# Rubredoxin and a Nanobody: Replacements at the Binding Loops

## The target and its site

The target is rubredoxin from Hyphomicrobiales, a small protein of a family that holds a single iron atom between four cysteines. The binder is a nanobody, a single antibody domain that reaches its target mainly through three loops, CDR1, CDR2 and CDR3. Every structure and every binding outcome described here is computed; none has been measured.

Target sequence: MLLVTDTRRGLLALLAAALGVVALRRQARADEPSRDCPTRDCGWVYDPAIGDPDHGVPPGVAFADLPDDWACPNCGRIKDLW

Starting binder sequence: QVQLVESGGGLVQAGGSLRLSCAASGSIIRIFLVGWYRQAPGKQREVVATSDHRGIPTYADSVKGRFTISRDNDKNTVDLQMNNLKPEDTADYYCRANILEGSGEVDIYWGQGTQVTVSS

The two are predicted to dock like this:
Amino acid sequence: MLLVTDTRRGLLALLAAALGVVALRRQARADEPSRDCPTRDCGWVYDPAIGDPDHGVPPGVAFADLPDDWACPNCGRIKDLW
Amino acid sequence: QVQLVESGGGLVQAGGSLRLSCAASGSIIRIFLVGWYRQAPGKQREVVATSDHRGIPTYADSVKGRFTISRDNDKNTVDLQMNNLKPEDTADYYCRANILEGSGEVDIYWGQGTQVTVSS
């Protein structure tokens, strides 16, 4: 039955597309840069790979996606002034 | 230029109370994180209490239930009410604030400190 062969080709193409989408999303998140706190002498770094878990921000959150009321945990500089 | 000035330190007997005050002066638009820190002779400076940009307080374990931080954004002051004082609270107490200045710059400021001595 040749339908099994055609289904395999269609299934492999779907799996390759799905893996490509997943890889692209993970690479985009891995490419998110750390941001240094702009406050002089603060020295704190927001690293998306770490997040800010003590303030409810898990790993994998880009800076732009931080809550609007988030501030630097070291000096308190508000997000809007980063 | 912004200046922080602490007041209210002094000598007090164990079990007593003091109220520290920190007054910020100069061209100030907004105070973000502000708090009290202390340093006893021969020790490193440690955080005592902070009030974040939302006004939410955080306290060191050693002072919880005894100390209360409060801020007055209209007067640009932050106070530390210290109750049931113990000899181990003896230290220089410093105010620290992250301030948006009239220039548009955001900087960290420290006061020069006020001494608290708790006698047994």

Residues are numbered sequentially along each chain, so the nanobody numbers follow no antibody scheme.

The site on the target is made of loops. One stretch runs from Thr39 to Cys42, another from Asn74 to Ile78, and Asp69, Ala71 and Leu81 lie at the edges. It offers small nonpolar patches, exposed backbone, and charged side chains of both signs.

In the starting model, binder Phe32 and Leu33 (CDR1) cover target Ile78 and Leu81, and Cys75 and Gly76, respectively. In CDR2, binder His53 hydrogen-bonds through its side chain to the backbone of target Asp69 and also touches Ala71 and Ile78, while binder Arg54 forms a salt bridge with Asp69. In CDR3, the side chains of binder Arg96 and Asn98 hydrogen-bond to the backbone of target Asn74 and Arg77, and Asn98 also touches Cys75. Binder Leu100 meets Leu81, Val106 meets Arg77, and Ile108 meets Thr39, Cys42 and Cys75.

In each trial, the parent is the best design so far by prediction.

## Trial 1: L33W

State how the L33W substitution in CDR1 alters the predicted interaction between the binder and the target.

Result: The interaction is predicted to be diminished, and the starting design remains the parent. Binder Leu33 rests against target Cys75 and Gly76, whereas the model gives no reliable placement for Trp33. A likely reason is size: tryptophan is much bulkier than leucine and may not fit the same space.

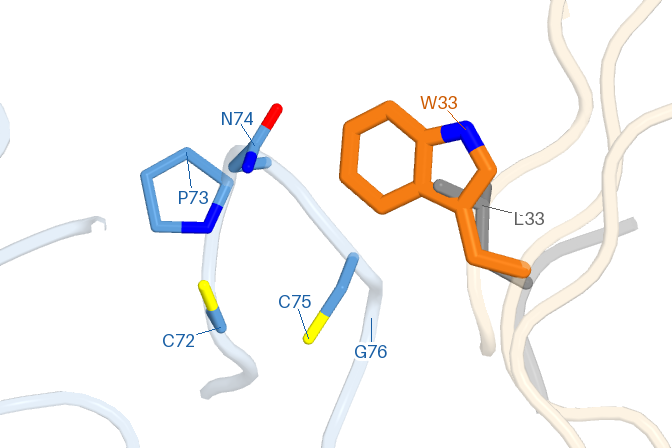
Close-up of L33W near target Cys72, Pro73, Asn74, Cys75 and Gly76, with the old side chain gray, the new one orange and the target's residues blue. In every panel, a dashed line is a polar contact in that particular model; the description keeps to bonds found in a majority of the models.

## Trial 2: L33V

Is the L33V variant predicted to be a stronger binder?

Result: No, it is predicted to be a weaker binder, so the parent is unchanged. The same leucine contacts with target Cys75 and Gly76 are at stake, and Val33 has no dependable modelled position. Valine is nonpolar too, but shorter, so it may fill the space less well.

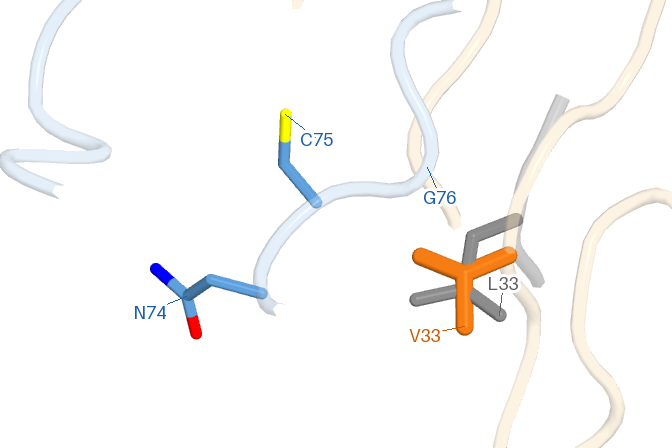
Close-up of L33V near target Asn74, Cys75 and Gly76.

## Trial 3: V106P

Would one anticipate the V106P variant, changed in CDR3, to bind the target less well than the parent?

Result: No; better binding is predicted, and V106P becomes the new parent. Binder Pro106 keeps the contact that Val106 makes with target Arg77. Elsewhere in CDR3, binder Glu105 gains a salt bridge with Arg77, and the side chain of Asn98 now hydrogen-bonds to the backbone of Cys75. Proline's rigidity may help the loop hold a favorable shape, though that is an inference.

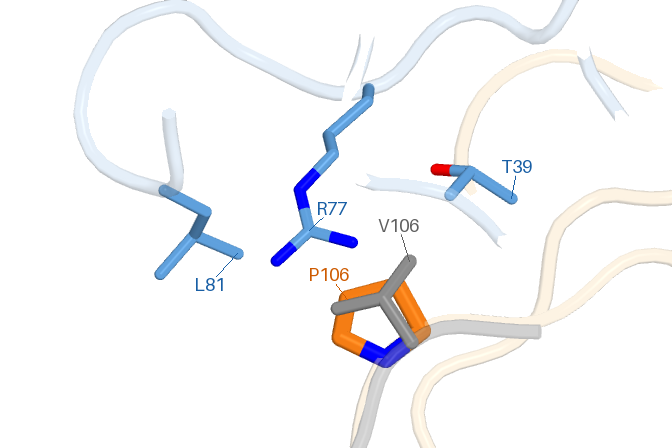
Close-up of V106P near target Thr39, Arg77 and Leu81.

## Trial 4: L33G + N98G + I108T

State how the L33G + N98G + I108T substitution, one change in CDR1 and two in CDR3, alters the predicted interaction.

Result: The interaction is predicted to be greatly diminished, and the V106P design stays the parent. In that parent, Leu33 covers target Cys75 and Gly76, Asn98 touches Cys75 and hydrogen-bonds to its backbone, and Ile108 lies against Thr39, Cys42 and Cys75. None of the three new residues is placed with confidence. Glycine has no side chain to replace those contacts, and threonine is more polar than isoleucine, but the trial cannot divide the loss among them.

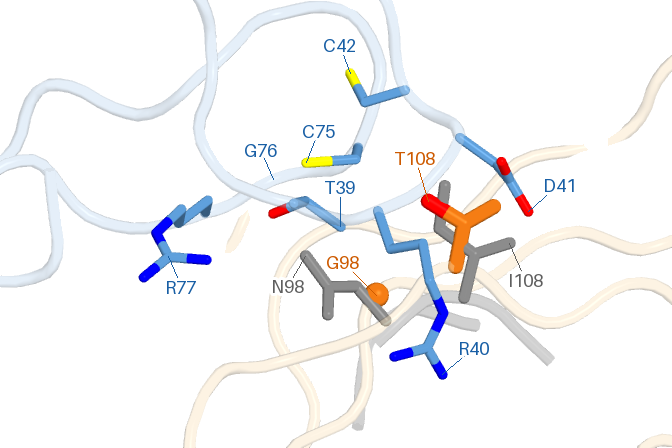
Close-up of I108T and N98G near target Thr39, Arg40, Asp41, Cys42, Cys75, Gly76 and Arg77.

## Trial 5: F32L

Is the F32L variant, changed in CDR1, predicted to be a stronger binder?

Result: No, it is predicted to bind about as well, and the parent is retained. Binder Phe32 sits against target Ile78 and Leu81, while Leu32 turns up against Gly76 instead. Binder Pro106 picks up a contact with Leu81, which may offset part of what the smaller side chain gives up.

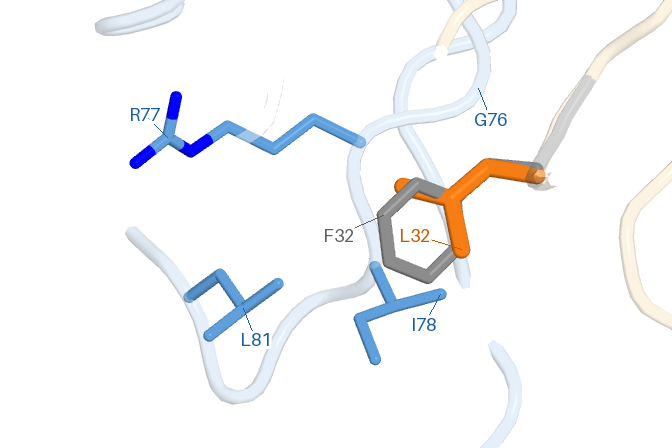
Close-up of F32L near target Gly76, Arg77, Ile78 and Leu81.

## Trial 6: P106G

Would one anticipate the P106G variant to bind the target less well than the parent?

Result: Yes, much weaker binding is predicted, and the parent stands. Binder Pro106 lies against target Arg77; Gly106 has no trustworthy modelled position. Glycine removes the side chain and makes the backbone more flexible, so both contact and loop order may suffer.

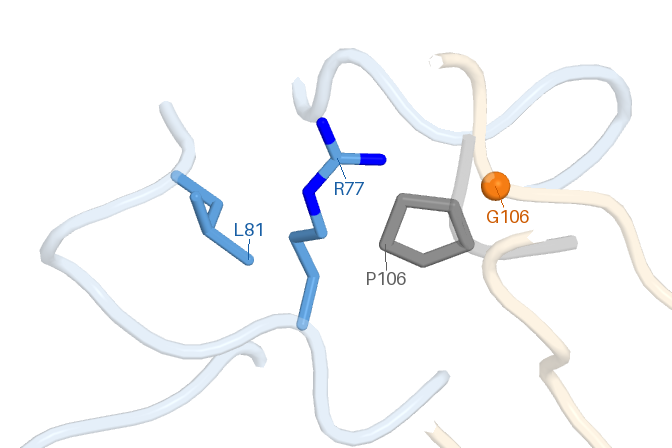
Close-up of P106G near target Arg77 and Leu81.

## Trial 7: F32L + N98L + I108L

State how the F32L + N98L + I108L substitution, one change in CDR1 and two in CDR3, alters the predicted interaction.

Result: The interaction is predicted to be enhanced, and this triple variant becomes the new parent. Binder Leu32 makes only light contact with target Gly76, Ile78 and Leu81. Leu98 gives up the hydrogen bond of Asn98 to the Cys75 backbone but spreads over Cys75, Gly76 and Arg77. Leu108 keeps Thr39 and Cys75 but not Cys42, and Pro106 adds Leu81. Since F32L alone is predicted to be neutral, the gain probably involves the CDR3 pair, perhaps through added nonpolar contact; their shares remain unseparated.

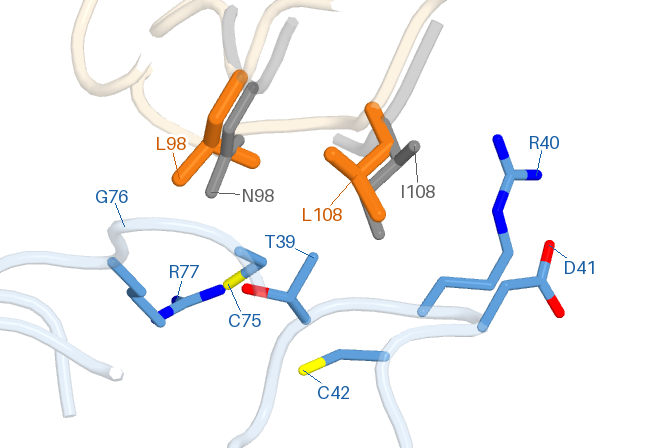
Close-up of I108L and N98L near target Thr39, Arg40, Asp41, Cys42, Cys75, Gly76 and Arg77.

## Trial 8: L32F + L98N + P106V

Is the L32F + L98N + P106V variant, which restores three starting residues, predicted to be a stronger binder?

Result: No, it is predicted to be a far weaker binder, and the parent is kept. Binder Phe32 regains its firmer contact with target Ile78 and Leu81, and His53 touches Ala71. Against that, Asn98 reaches only Cys75 and the backbone of Arg77, Val106 loses Leu81, and the salt bridge between binder Glu105 and target Arg77 disappears. The reduced CDR3 contact may explain the drop, though the three replacements are not separated here.

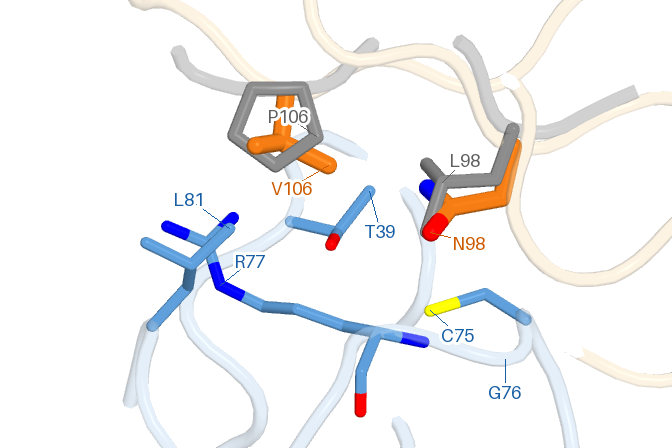
Close-up of L98N and P106V near target Thr39, Cys75, Gly76, Arg77 and Leu81.

## Trial 9: P106W

Would one anticipate the P106W variant to bind the target less well than the parent?

Result: Yes, far weaker binding is predicted, so the parent does not change. Binder Pro106 touches target Arg77 and Leu81, and the model cannot settle where Trp106 goes. Tryptophan is far larger than proline and also lacks its rigid ring, so it may disturb a spot that suits a compact residue.

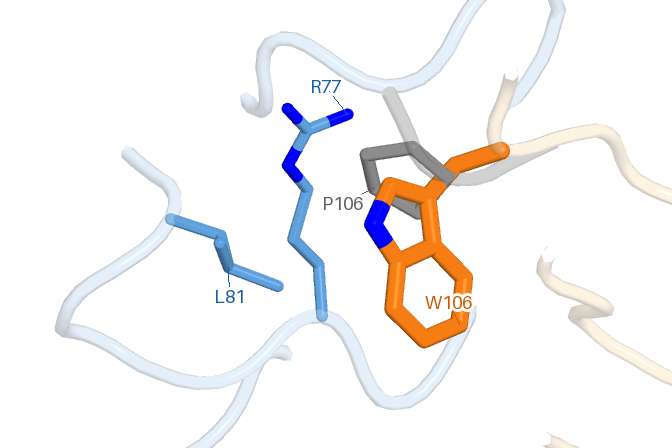
Close-up of P106W near target Arg77 and Leu81.

## Trial 10: R30K + R96K + L98A

State how the R30K + R96K + L98A substitution, one change in CDR1 and two in CDR3, alters the predicted interaction.

Result: The interaction is predicted to be greatly diminished, and the parent holds. Binder Arg30 has only a slight contact with target Ile78. Arg96 hydrogen-bonds through its side chain to the backbone of Asn74, and Leu98 covers Cys75, Gly76 and Arg77. All three new side chains lack a confident placement. Alanine offers much less nonpolar surface than leucine, a possible contributor, but the loss cannot be assigned to one replacement.

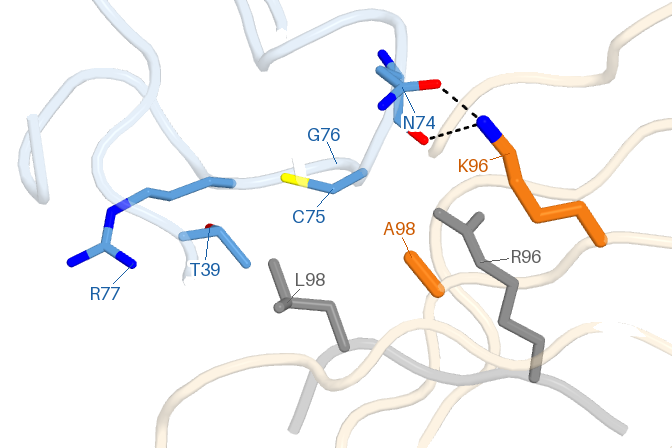
Close-up of L98A and R96K near target Thr39, Asn74, Cys75, Gly76 and Arg77.

## Trial 11: L33V + R96L + L98S

Is the L33V + R96L + L98S variant, changed in CDR1 and CDR3, predicted to be a stronger binder?

Result: No, it is predicted to be a far weaker binder, and the parent remains. The replacements affect binder Leu33 at target Cys75 and Gly76, the Arg96 hydrogen bond to the Asn74 backbone, and the Leu98 contacts with Cys75, Gly76 and Arg77. No new residue has a reliable position. L33V alone is predicted to weaken an earlier parent, so it may contribute, but the other two shares are unresolved.

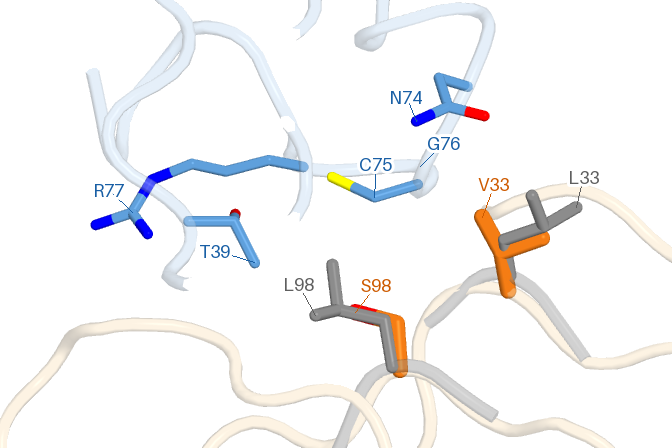
Close-up of L33V and L98S, with the variant laid onto the earlier design's pose, near target Thr39, Asn74, Cys75, Gly76 and Arg77.

## Trial 12: L32F

Would one anticipate the L32F variant to bind the target less well than the parent?

Result: No; better binding is predicted, and L32F gives the new parent. Binder Leu32 only lightly meets target Gly76, Ile78 and Leu81, whereas Phe32 sits firmly against Ile78 and Leu81. The larger aromatic side chain probably covers this nonpolar patch better. The neutral result of F32L in an earlier parent suggests that the benefit depends on the surrounding residues.

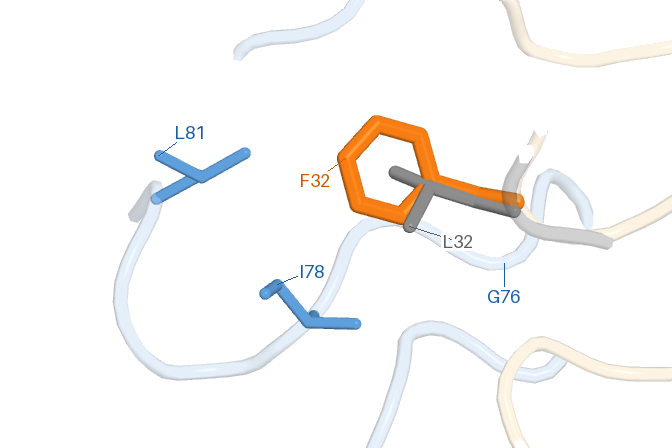
Close-up of L32F near target Gly76, Ile78 and Leu81.

## Trial 13: D107N

State how the D107N substitution in CDR3 alters the predicted interaction between the binder and the target.

Result: It is predicted to leave the interaction about unaltered, and the parent is not replaced. Binder Asp107 has only a marginal contact with target Arg40, and Asn107 has no lasting contact with the target. Asparagine removes the negative charge, but so slight a contact probably contributes little.

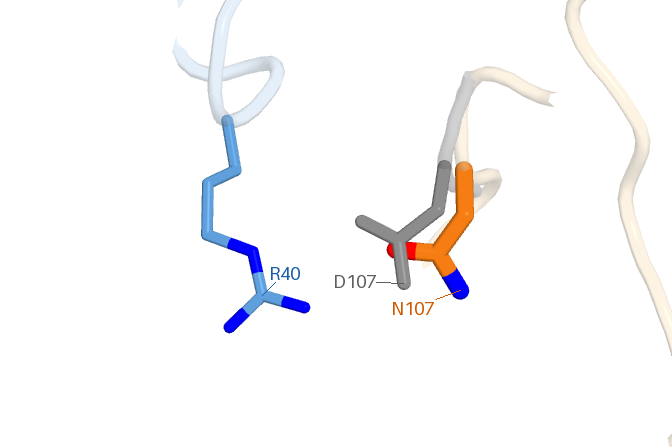
Close-up of D107N near target Arg40.

## Trial 14: R96K

Is the R96K variant predicted to be a stronger binder?

Result: No, it is predicted to be a weaker binder, and the parent carries on. Binder Lys96 retains the side-chain hydrogen bond that Arg96 makes to the backbone of target Asn74, and both residues are positively charged. The contacts therefore do not explain the loss.

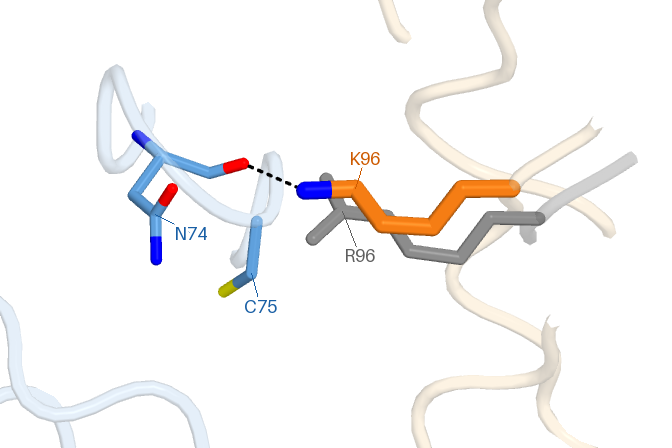
Close-up of R96K near target Asn74 and Cys75.

## Trial 15: R96L

Would one anticipate the R96L variant to bind the target less well than the parent?

Result: Yes, far weaker binding is predicted, leaving the parent in place. Binder Arg96 hydrogen-bonds to the backbone of target Asn74, while Leu96 has no confident modelled position. Leucine's nonpolar side chain cannot make that hydrogen bond, which plausibly accounts for some of the loss.

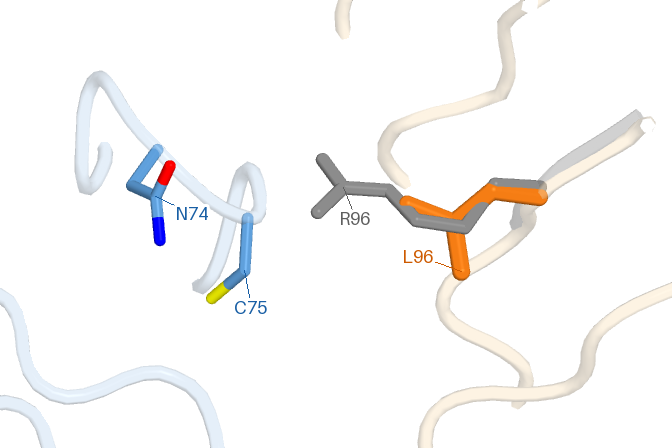
Close-up of R96L near target Asn74 and Cys75.

## Trial 16: L98K

State how the L98K substitution in CDR3 alters the predicted interaction between the binder and the target.

Result: The interaction is predicted to be greatly diminished, and the parent is unchanged. Binder Leu98 covers target Cys75, Gly76 and Arg77, and Lys98 cannot be placed with confidence. Putting a positive charge near Arg77, in place of a nonpolar side chain, is a likely source of trouble.

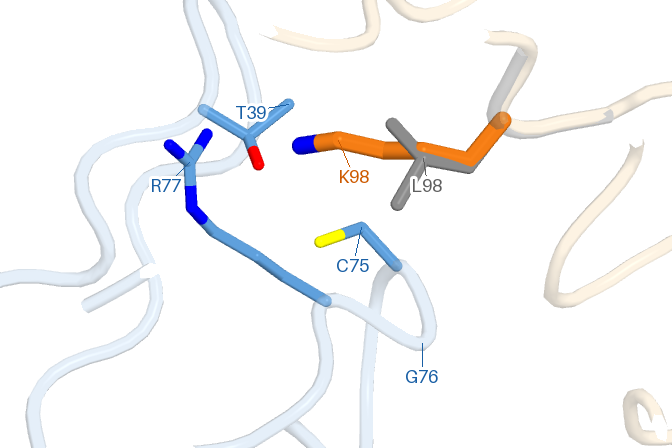
Close-up of L98K, with the variant laid onto the earlier design's pose, near target Thr39, Cys75, Gly76 and Arg77.

## The best design

The overall best is the parent set by L32F. It differs from the start by V106P + N98L + I108L, with Phe32 restored, and is predicted to bind far better than the starting design.

Final binder sequence: QVQLVESGGGLVQAGGSLRLSCAASGSIIRIFLVGWYRQAPGKQREVVATSDHRGIPTYADSVKGRFTISRDNDKNTVDLQMNNLKPEDTADYYCRALILEGSGEPDLYWGQGTQVTVSS

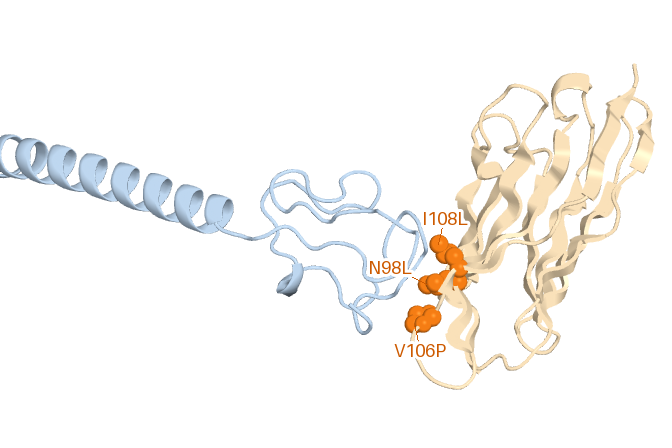
The whole final complex, with the target pale blue, the binder pale orange, and the side chains that differ from the start shown as orange spheres.

## What this target wants from a binder

The predictions favor a nonpolar center framed by polar contacts. At binder position 33, leucine suits target Cys75 and Gly76 better than the larger tryptophan or the shorter valine. At position 98, leucine is favored over lysine. Asparagine, glycine, alanine and serine appear there only in combinations, so their individual effects stay uncertain. Leucine at 108 belongs to a favorable combination, but its own advantage over isoleucine is not isolated.

At position 106, compact, rigid proline is favored; glycine and tryptophan are both predicted to be costly. Phenylalanine at 32 suits target Ile78 and Leu81 in the final setting, although leucine performs about as well in an earlier one.

Polar contacts matter at the rim. Arginine is favored at 96, where even lysine, which keeps the hydrogen bond to Asn74, is predicted to be weaker. Binder His53 and Arg54 engage target Asp69, and Glu105 pairs with Arg77; these look worth keeping, but no trial replaces them. Position 107 appears tolerant of asparagine.

The predictions thus advise against placing a positive charge at 98, losing the polar side chain at 96, or putting a very large or very flexible residue at 106.